Student: How does a nanobody grip a site that mixes greasy side chains, charged groups and bare glycine backbone? The target is a DUF448 domain-containing protein from a Poribacteria bacterium.

Target sequence: MAAMPIRTCIGCRGKFPKKDLLRFVRDAAGSLQTDPTGKLPGRGAYVCQSQACINVTFKSQKINNHLRSNLSRQVIDSFKQELLSLVSHGNVKGV

Starting nanobody: EVQLVESGGGVVQPGGSLRLSCVASRIDLELRPVAWYRQTPGNQRDWLATIKISGSTYYADSVKGRFTVSRDNAKNTVYLQMNSLRPEDTALYYCRDMDEDYWGQGTLVTVSS

Folding the sequences together gives this model.
Amino acid sequence: MAAMPIRTCIGCRGKFPKKDLLRFVRDAAGSLQTDPTGKLPGRGAYVCQSQACINVTFKSQKINNHLRSNLSRQVIDSFKQELLSLVSHGNVKGV
Amino acid sequence: EVQLVESGGGVVQPGGSLRLSCVASRIDLELRPVAWYRQTPGNQRDWLATIKISGSTYYADSVKGRFTVSRDNAKNTVYLQMNSLRPEDTALYYCRDMDEDYWGQGTLVTVSS
Repeated sequence: MAAMPIRTCIGCRGKFPKKDLLRFVRDAAGSLQTDPTGKLPGRGAYVCQSQACINVTFKSQKINNHLRSNLSRQVIDSFKQELLSLVSHGNVKGV
Repeated sequence: EVQLVESGGGVVQPGGSLRLSCVASRIDLELRPVAWYRQTPGNQRDWLATIKISGSTYYADSVKGRFTVSRDNAKNTVYLQMNSLRPEDTALYYCRDMDEDYWGQGTLVTVSS
């Protein structure tokens, strides 16, 4: 079995197998999108599939520093809600 | 109301051991990931370890091989066994519920001769 890459969750700062984390990227239009394959180009980040980590990650504008972006609060909040919905429907309890 | 209470901190010499406990009320720690953090004055809380619902455990590089996170579901308690303690392990230690983001108040660990 090949070793699973380890990534840092931007929310809790824990280190976990990439398969346990959700990657998201800034797309070419300057918005945010999920990257389930991990192959989308652009600067991205990883977050645990948990409400606590998602809420912390998008609580402030600091996500812009990680993505080298200037996303508005509305864009950040909209994407946060999208991720929270995905985690709830997926029935996943985080890391 | 939900409460997490850490205990087991104290003063210990370098090379010593401590076991911290995190006891929860009104939430079941077996049903969510639980993490340990520590904080020194003026700094952010540093992640140390996580125990997942499955029982899988993960550790920061700075504590791998020295610290062990475990869970006793009958007591609704998560532990942090800390061995081979060093002066740089001196900090306020917190447990954190990773599902609904509850934190304890912390327990102080001092490693000093």

Tutor: It has to cover nonpolar surface while finding partners for the polar groups it buries. All structures and binding outcomes here are computed, and none is measured. Numbering is sequential along each chain, and each step modifies the best design so far, the parent.

Student: Consider L31N, Y58F and M98P, one in each binding loop. Do they raise, lower or preserve binding?

Tutor: They lower predicted binding. Neither the start nor this variant docks reliably, so contacts cannot explain it.

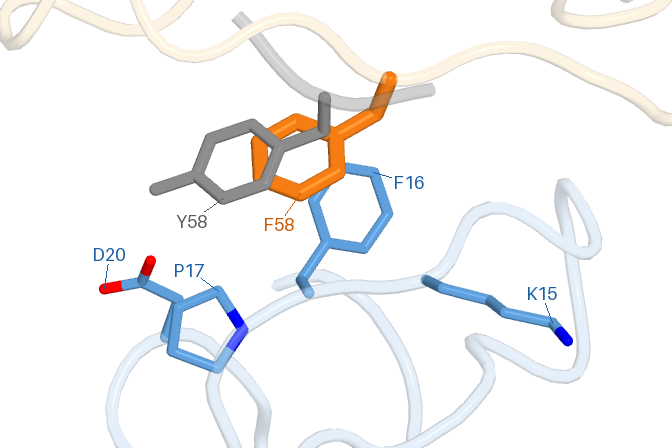
Y58F is shown with the old side chain gray, the new one orange, and target K15, F16, P17 and D20 blue. The close-ups each come from a single predicted structure, whose polar contacts are dashed; a bond that most other predictions lack is treated as absent in the text.

Student: Should I53W, in CDR2, be considered a gain-of-binding change?

Tutor: No, it is predicted to lose binding. The larger side chain brings no settled placement.

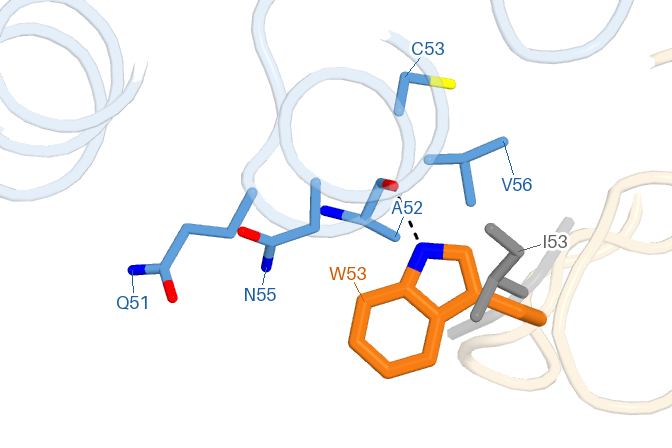
I53W is shown with target Q51, A52, C53, N55 and V56.

Student: If we swap in D101L, in CDR3, does the binder hold on differently?

Tutor: Yes, its modelled hold weakens. A charge is gone, but the docking is too uncertain to name a partner.

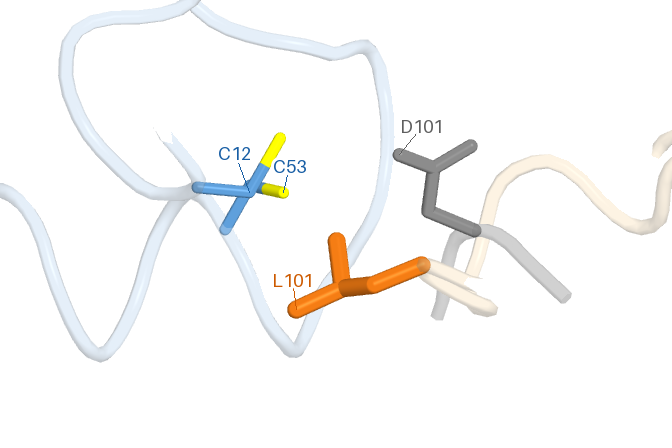
D101L is shown with target C12 and C53.

Student: Consider R96S, also in CDR3. Which way does binding move?

Tutor: Down, in the prediction, again with no dependable interface to interpret.

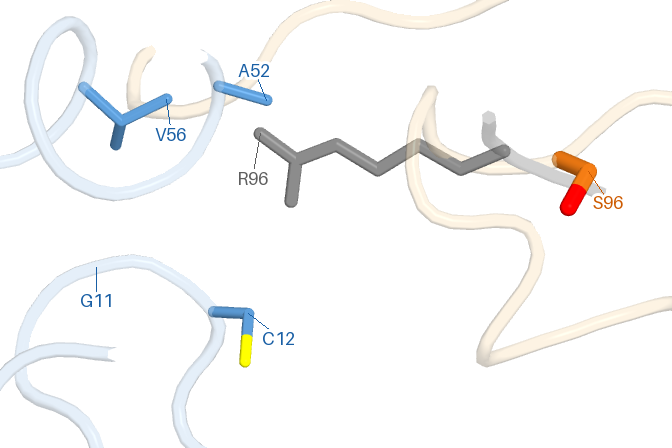
R96S is shown with target G11, C12, A52 and V56.

Student: Does combining R96S with L31I and I53V count as a gain?

Tutor: No, computed binding falls and the placement stays unresolved. The start remains the parent.

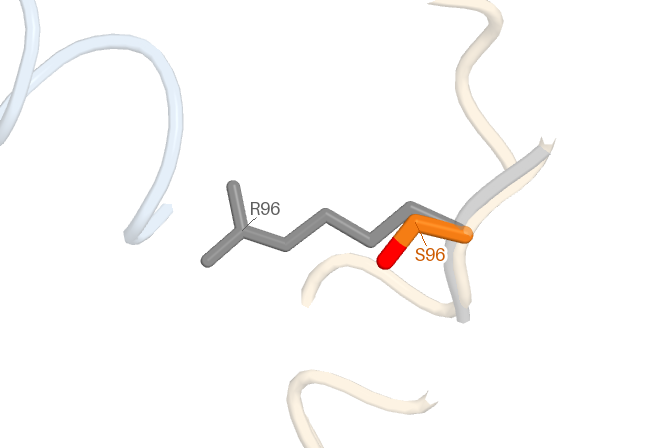
R96S is shown with no target residue nearby.

Student: With D99E in CDR3, is the hold any different?

Tutor: Yes, it is predicted to hold better, and this becomes the parent. The binder now has a defined position, with its E99 backbone hydrogen-bonded to that of target A52. Since that bond uses no side chain, the longer acid may help indirectly.

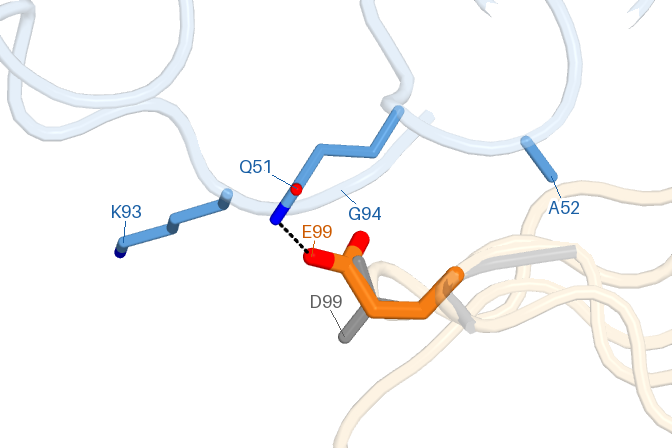
D99E is shown with target Q51, A52, K93 and G94.

Student: Consider I53L, Y58F and D101E. In the parent, I53 rests on target K93, Y58 on target F16 and P17, and D101 on target A52. What happens to binding?

Tutor: Predicted binding drops sharply, and the defined docking is lost. These changes look conservative, but altered branching, a missing hydroxyl or a longer acid could each be responsible.

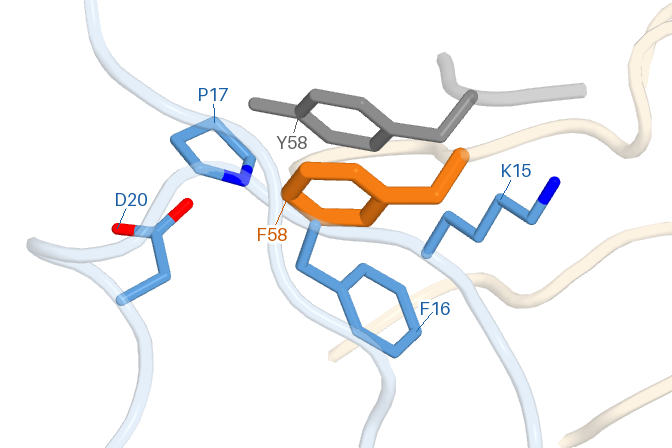
Y58F is shown with target K15, F16, P17 and D20.

Student: Is D28I in CDR1 with S56N in CDR2 a gain-of-binding variant? Neither old residue keeps contact with the target.

Tutor: Yes, it gains predicted binding, and both changes carry forward. Neither new residue makes a lasting contact, so the reason is unclear.

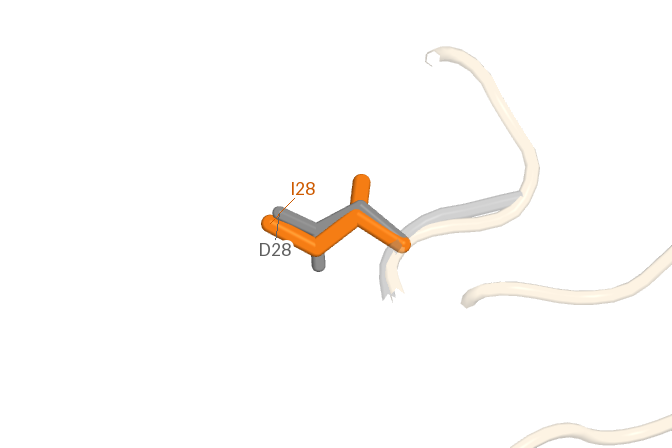
D28I is shown with no target residue nearby.

Student: Binder P33, in CDR1, grazes target A52, while binder K52 lies against target F16 and V95. Do P33I and K52Y alter the hold?

Tutor: Yes, the computed hold loosens. I33 only brushes target S50, and Y52 keeps the lysine's partners, so the added bulk seems to buy no new packing.

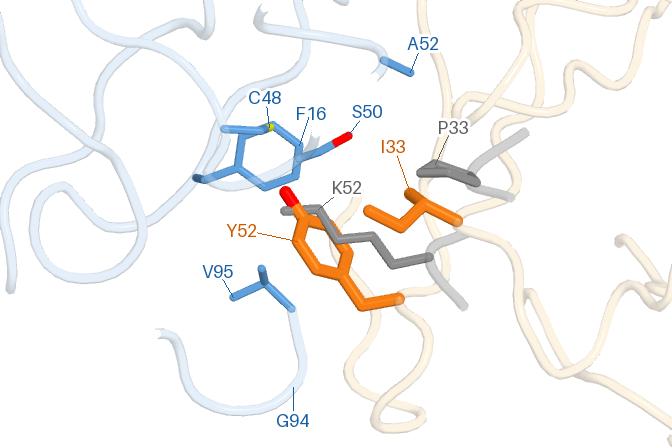
K52Y and P33I are shown with target F16, C48, S50, A52 and V95.

Student: Consider P33M and K52F at those positions, plus I53P, where the isoleucine now rests on target G94. Does binding rise, fall or stay?

Tutor: It rises in the prediction, and all three join the parent. M33 packs against target C12 and C53, F52 meets target F16, C48 and V95, and P53 skims target V95. Flexible methionine and a nonpolar ring plausibly suit this hydrophobic surface, though their effects are not separated.

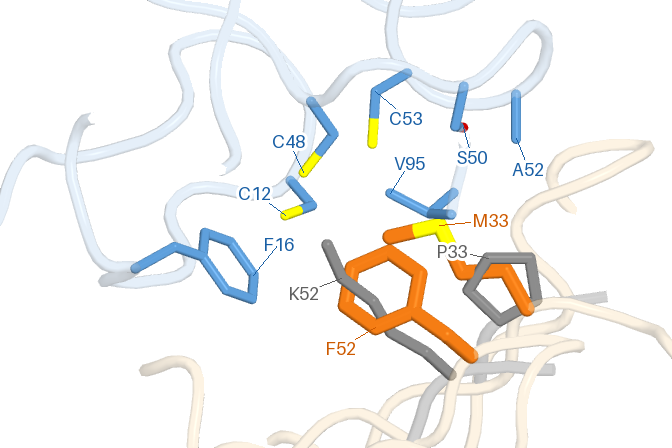
K52F and P33M are shown with target C12, F16, C48, C53 and V95.

Student: Should F52L, S54V and Y58R count as a gain? F52 has those contacts, S54 grazes target V95, and Y58 covers target F16 and P17 while hydrogen-bonding to target D20.

Tutor: No, predicted binding is far weaker, and the binder sits differently. L52 lands on target A52 and R58 on target C12 and F16, while V54 has no steady partner. Removing both rings from around target F16 may undo the fit.

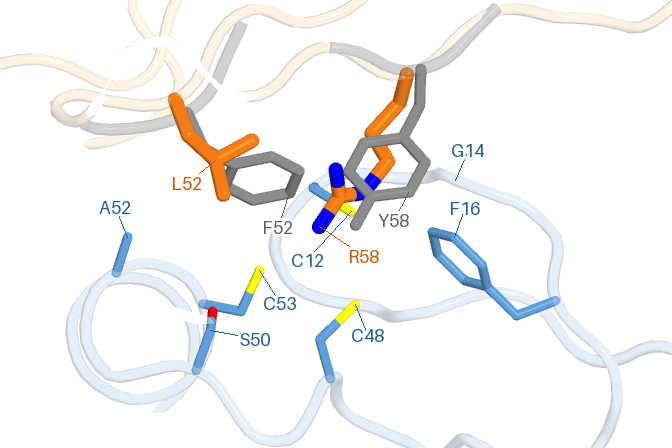
Y58R and F52L are shown with target C12, F16, C48 and A52.

Student: What if we swap in F52Y and E99S? F52 sits on its nonpolar patch, and E99 lightly touches target A52.

Tutor: The binder is expected to lose hold, and it shifts. Y52 meets target F16 and D20, and S99 brushes target Q51. Binder M33 trades target C12 and C53 for C48, and binder Y37 loses its hydrogen bond to target C12. The added hydroxyl may favor more polar surroundings, but E99S could also contribute.

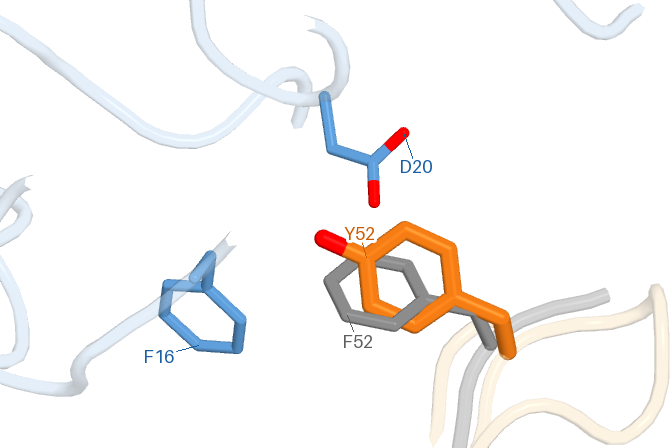
F52Y is shown with target F16 and D20.

Student: Consider R32K in CDR1, where the arginine has no stable target contact. Does it raise, lower or preserve binding?

Tutor: It roughly preserves predicted binding, so the parent stays. Lysine keeps the charge and likewise finds no partner, although binder M33 loses its packing against target C12 and C53.

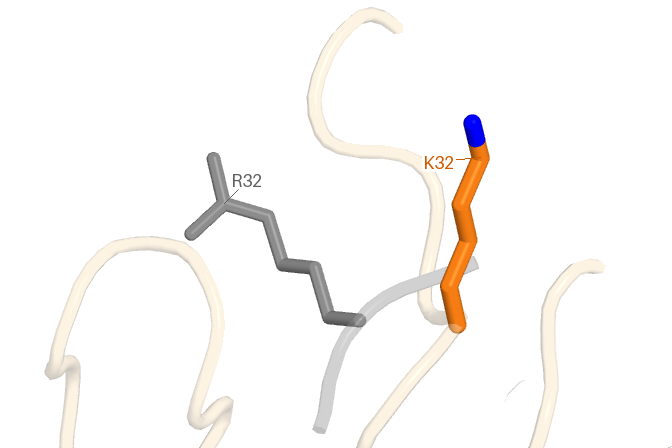
R32K is shown with no target residue nearby.

Student: Is E100D a gain? That CDR3 glutamate also lacks a steady partner.

Tutor: No, it is about neutral in the prediction and is not kept. The shorter acid stays off the target too, and binder F52 loses contact with target C48 at little apparent cost.

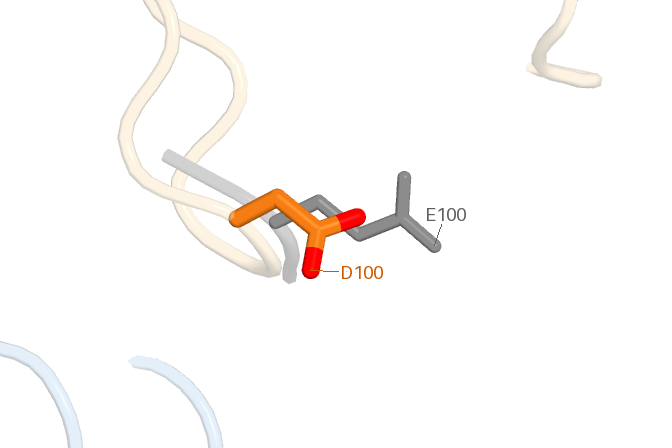
E100D is shown with no target residue nearby.

Student: Do P53G, E99P and D101N change the hold? P53 and E99 skim target V95 and A52 respectively, while D101 lies against target V56 and forms a salt bridge with target K59.

Tutor: Yes, the modelled hold is much weaker, with no reliable docking left. Asparagine cannot keep the salt bridge, and moving prolines in and out may reshape both loops. Any of these could matter.

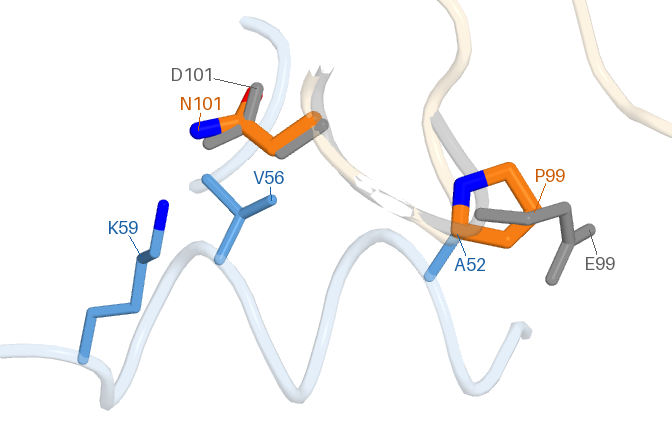
D101N and E99P are shown with target A52, V56 and K59.

Student: Consider R32K and E100D together with V34T in CDR1. None of the old residues steadily touches the target. How does binding respond?

Tutor: Predicted binding rises, and all three are kept. The new residues also lack steady contacts, but binder R45 gains a backbone hydrogen bond to target R13, and binder S54 and N56 engage target G94. Binder M33 leaves target C12. Because the other two changes are neutral alone, V34T or the combination may act by subtly repositioning the loops.

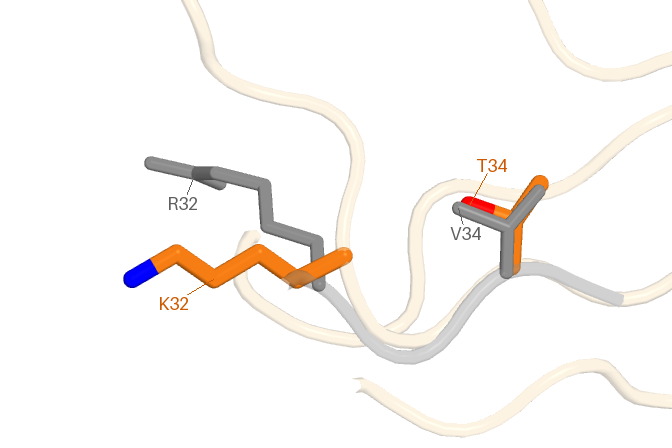
R32K and V34T are shown with no target residue nearby.

Student: Which design is best overall?

Tutor: That one, carrying D28I, R32K, P33M, V34T, K52F, I53P, S56N, D99E and E100D. Its predicted binding is far better than the start's, and its interface is confidently modelled.

Final sequence: EVQLVESGGGVVQPGGSLRLSCVASRIILELKMTAWYRQTPGNQRDWLATIFPSGNTYYADSVKGRFTVSRDNAKNTVYLQMNSLRPEDTALYYCRDMEDDYWGQGTLVTVSS

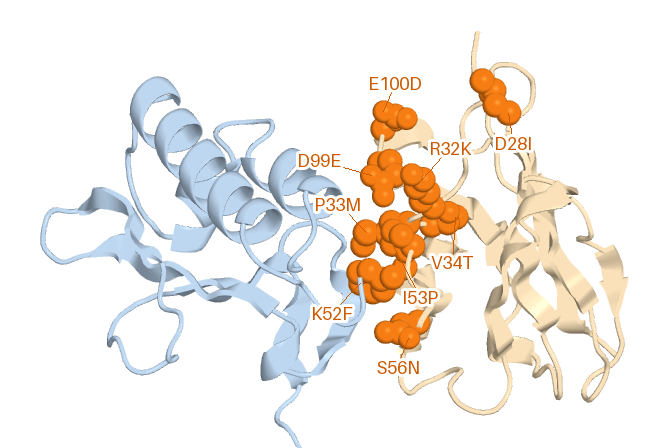
The final complex is shown with the target pale blue, the binder pale orange and the changed side chains as orange spheres.

Student: So what does this target want from a binder?

Tutor: The predictions favor aromatic rings around target F16, supplied by binder W47, F52 and Y58. Framework W47 also covers target R13 through K15, and Y58 hydrogen-bonds to target D20. Nonpolar side chains extend the contact, with binder M33 on target C53, binder M98 on target C12, and binder F52 and P53 on target V95.

Polar anchors complete the modelled interface. The binder's acidic D101 pairs with target K59, and its R45 makes the backbone bond to target R13. Binder Y37 hydrogen-bonds to the backbone of target C12, and binder S54 and N56 to that of target G94.

The predictions disfavor variants with leucine or tyrosine at binder position 52, or with Y58 or D101 replaced, though most of that evidence comes from grouped changes. They also suggest keeping residues outside the interface in play, since changes there can improve computed binding.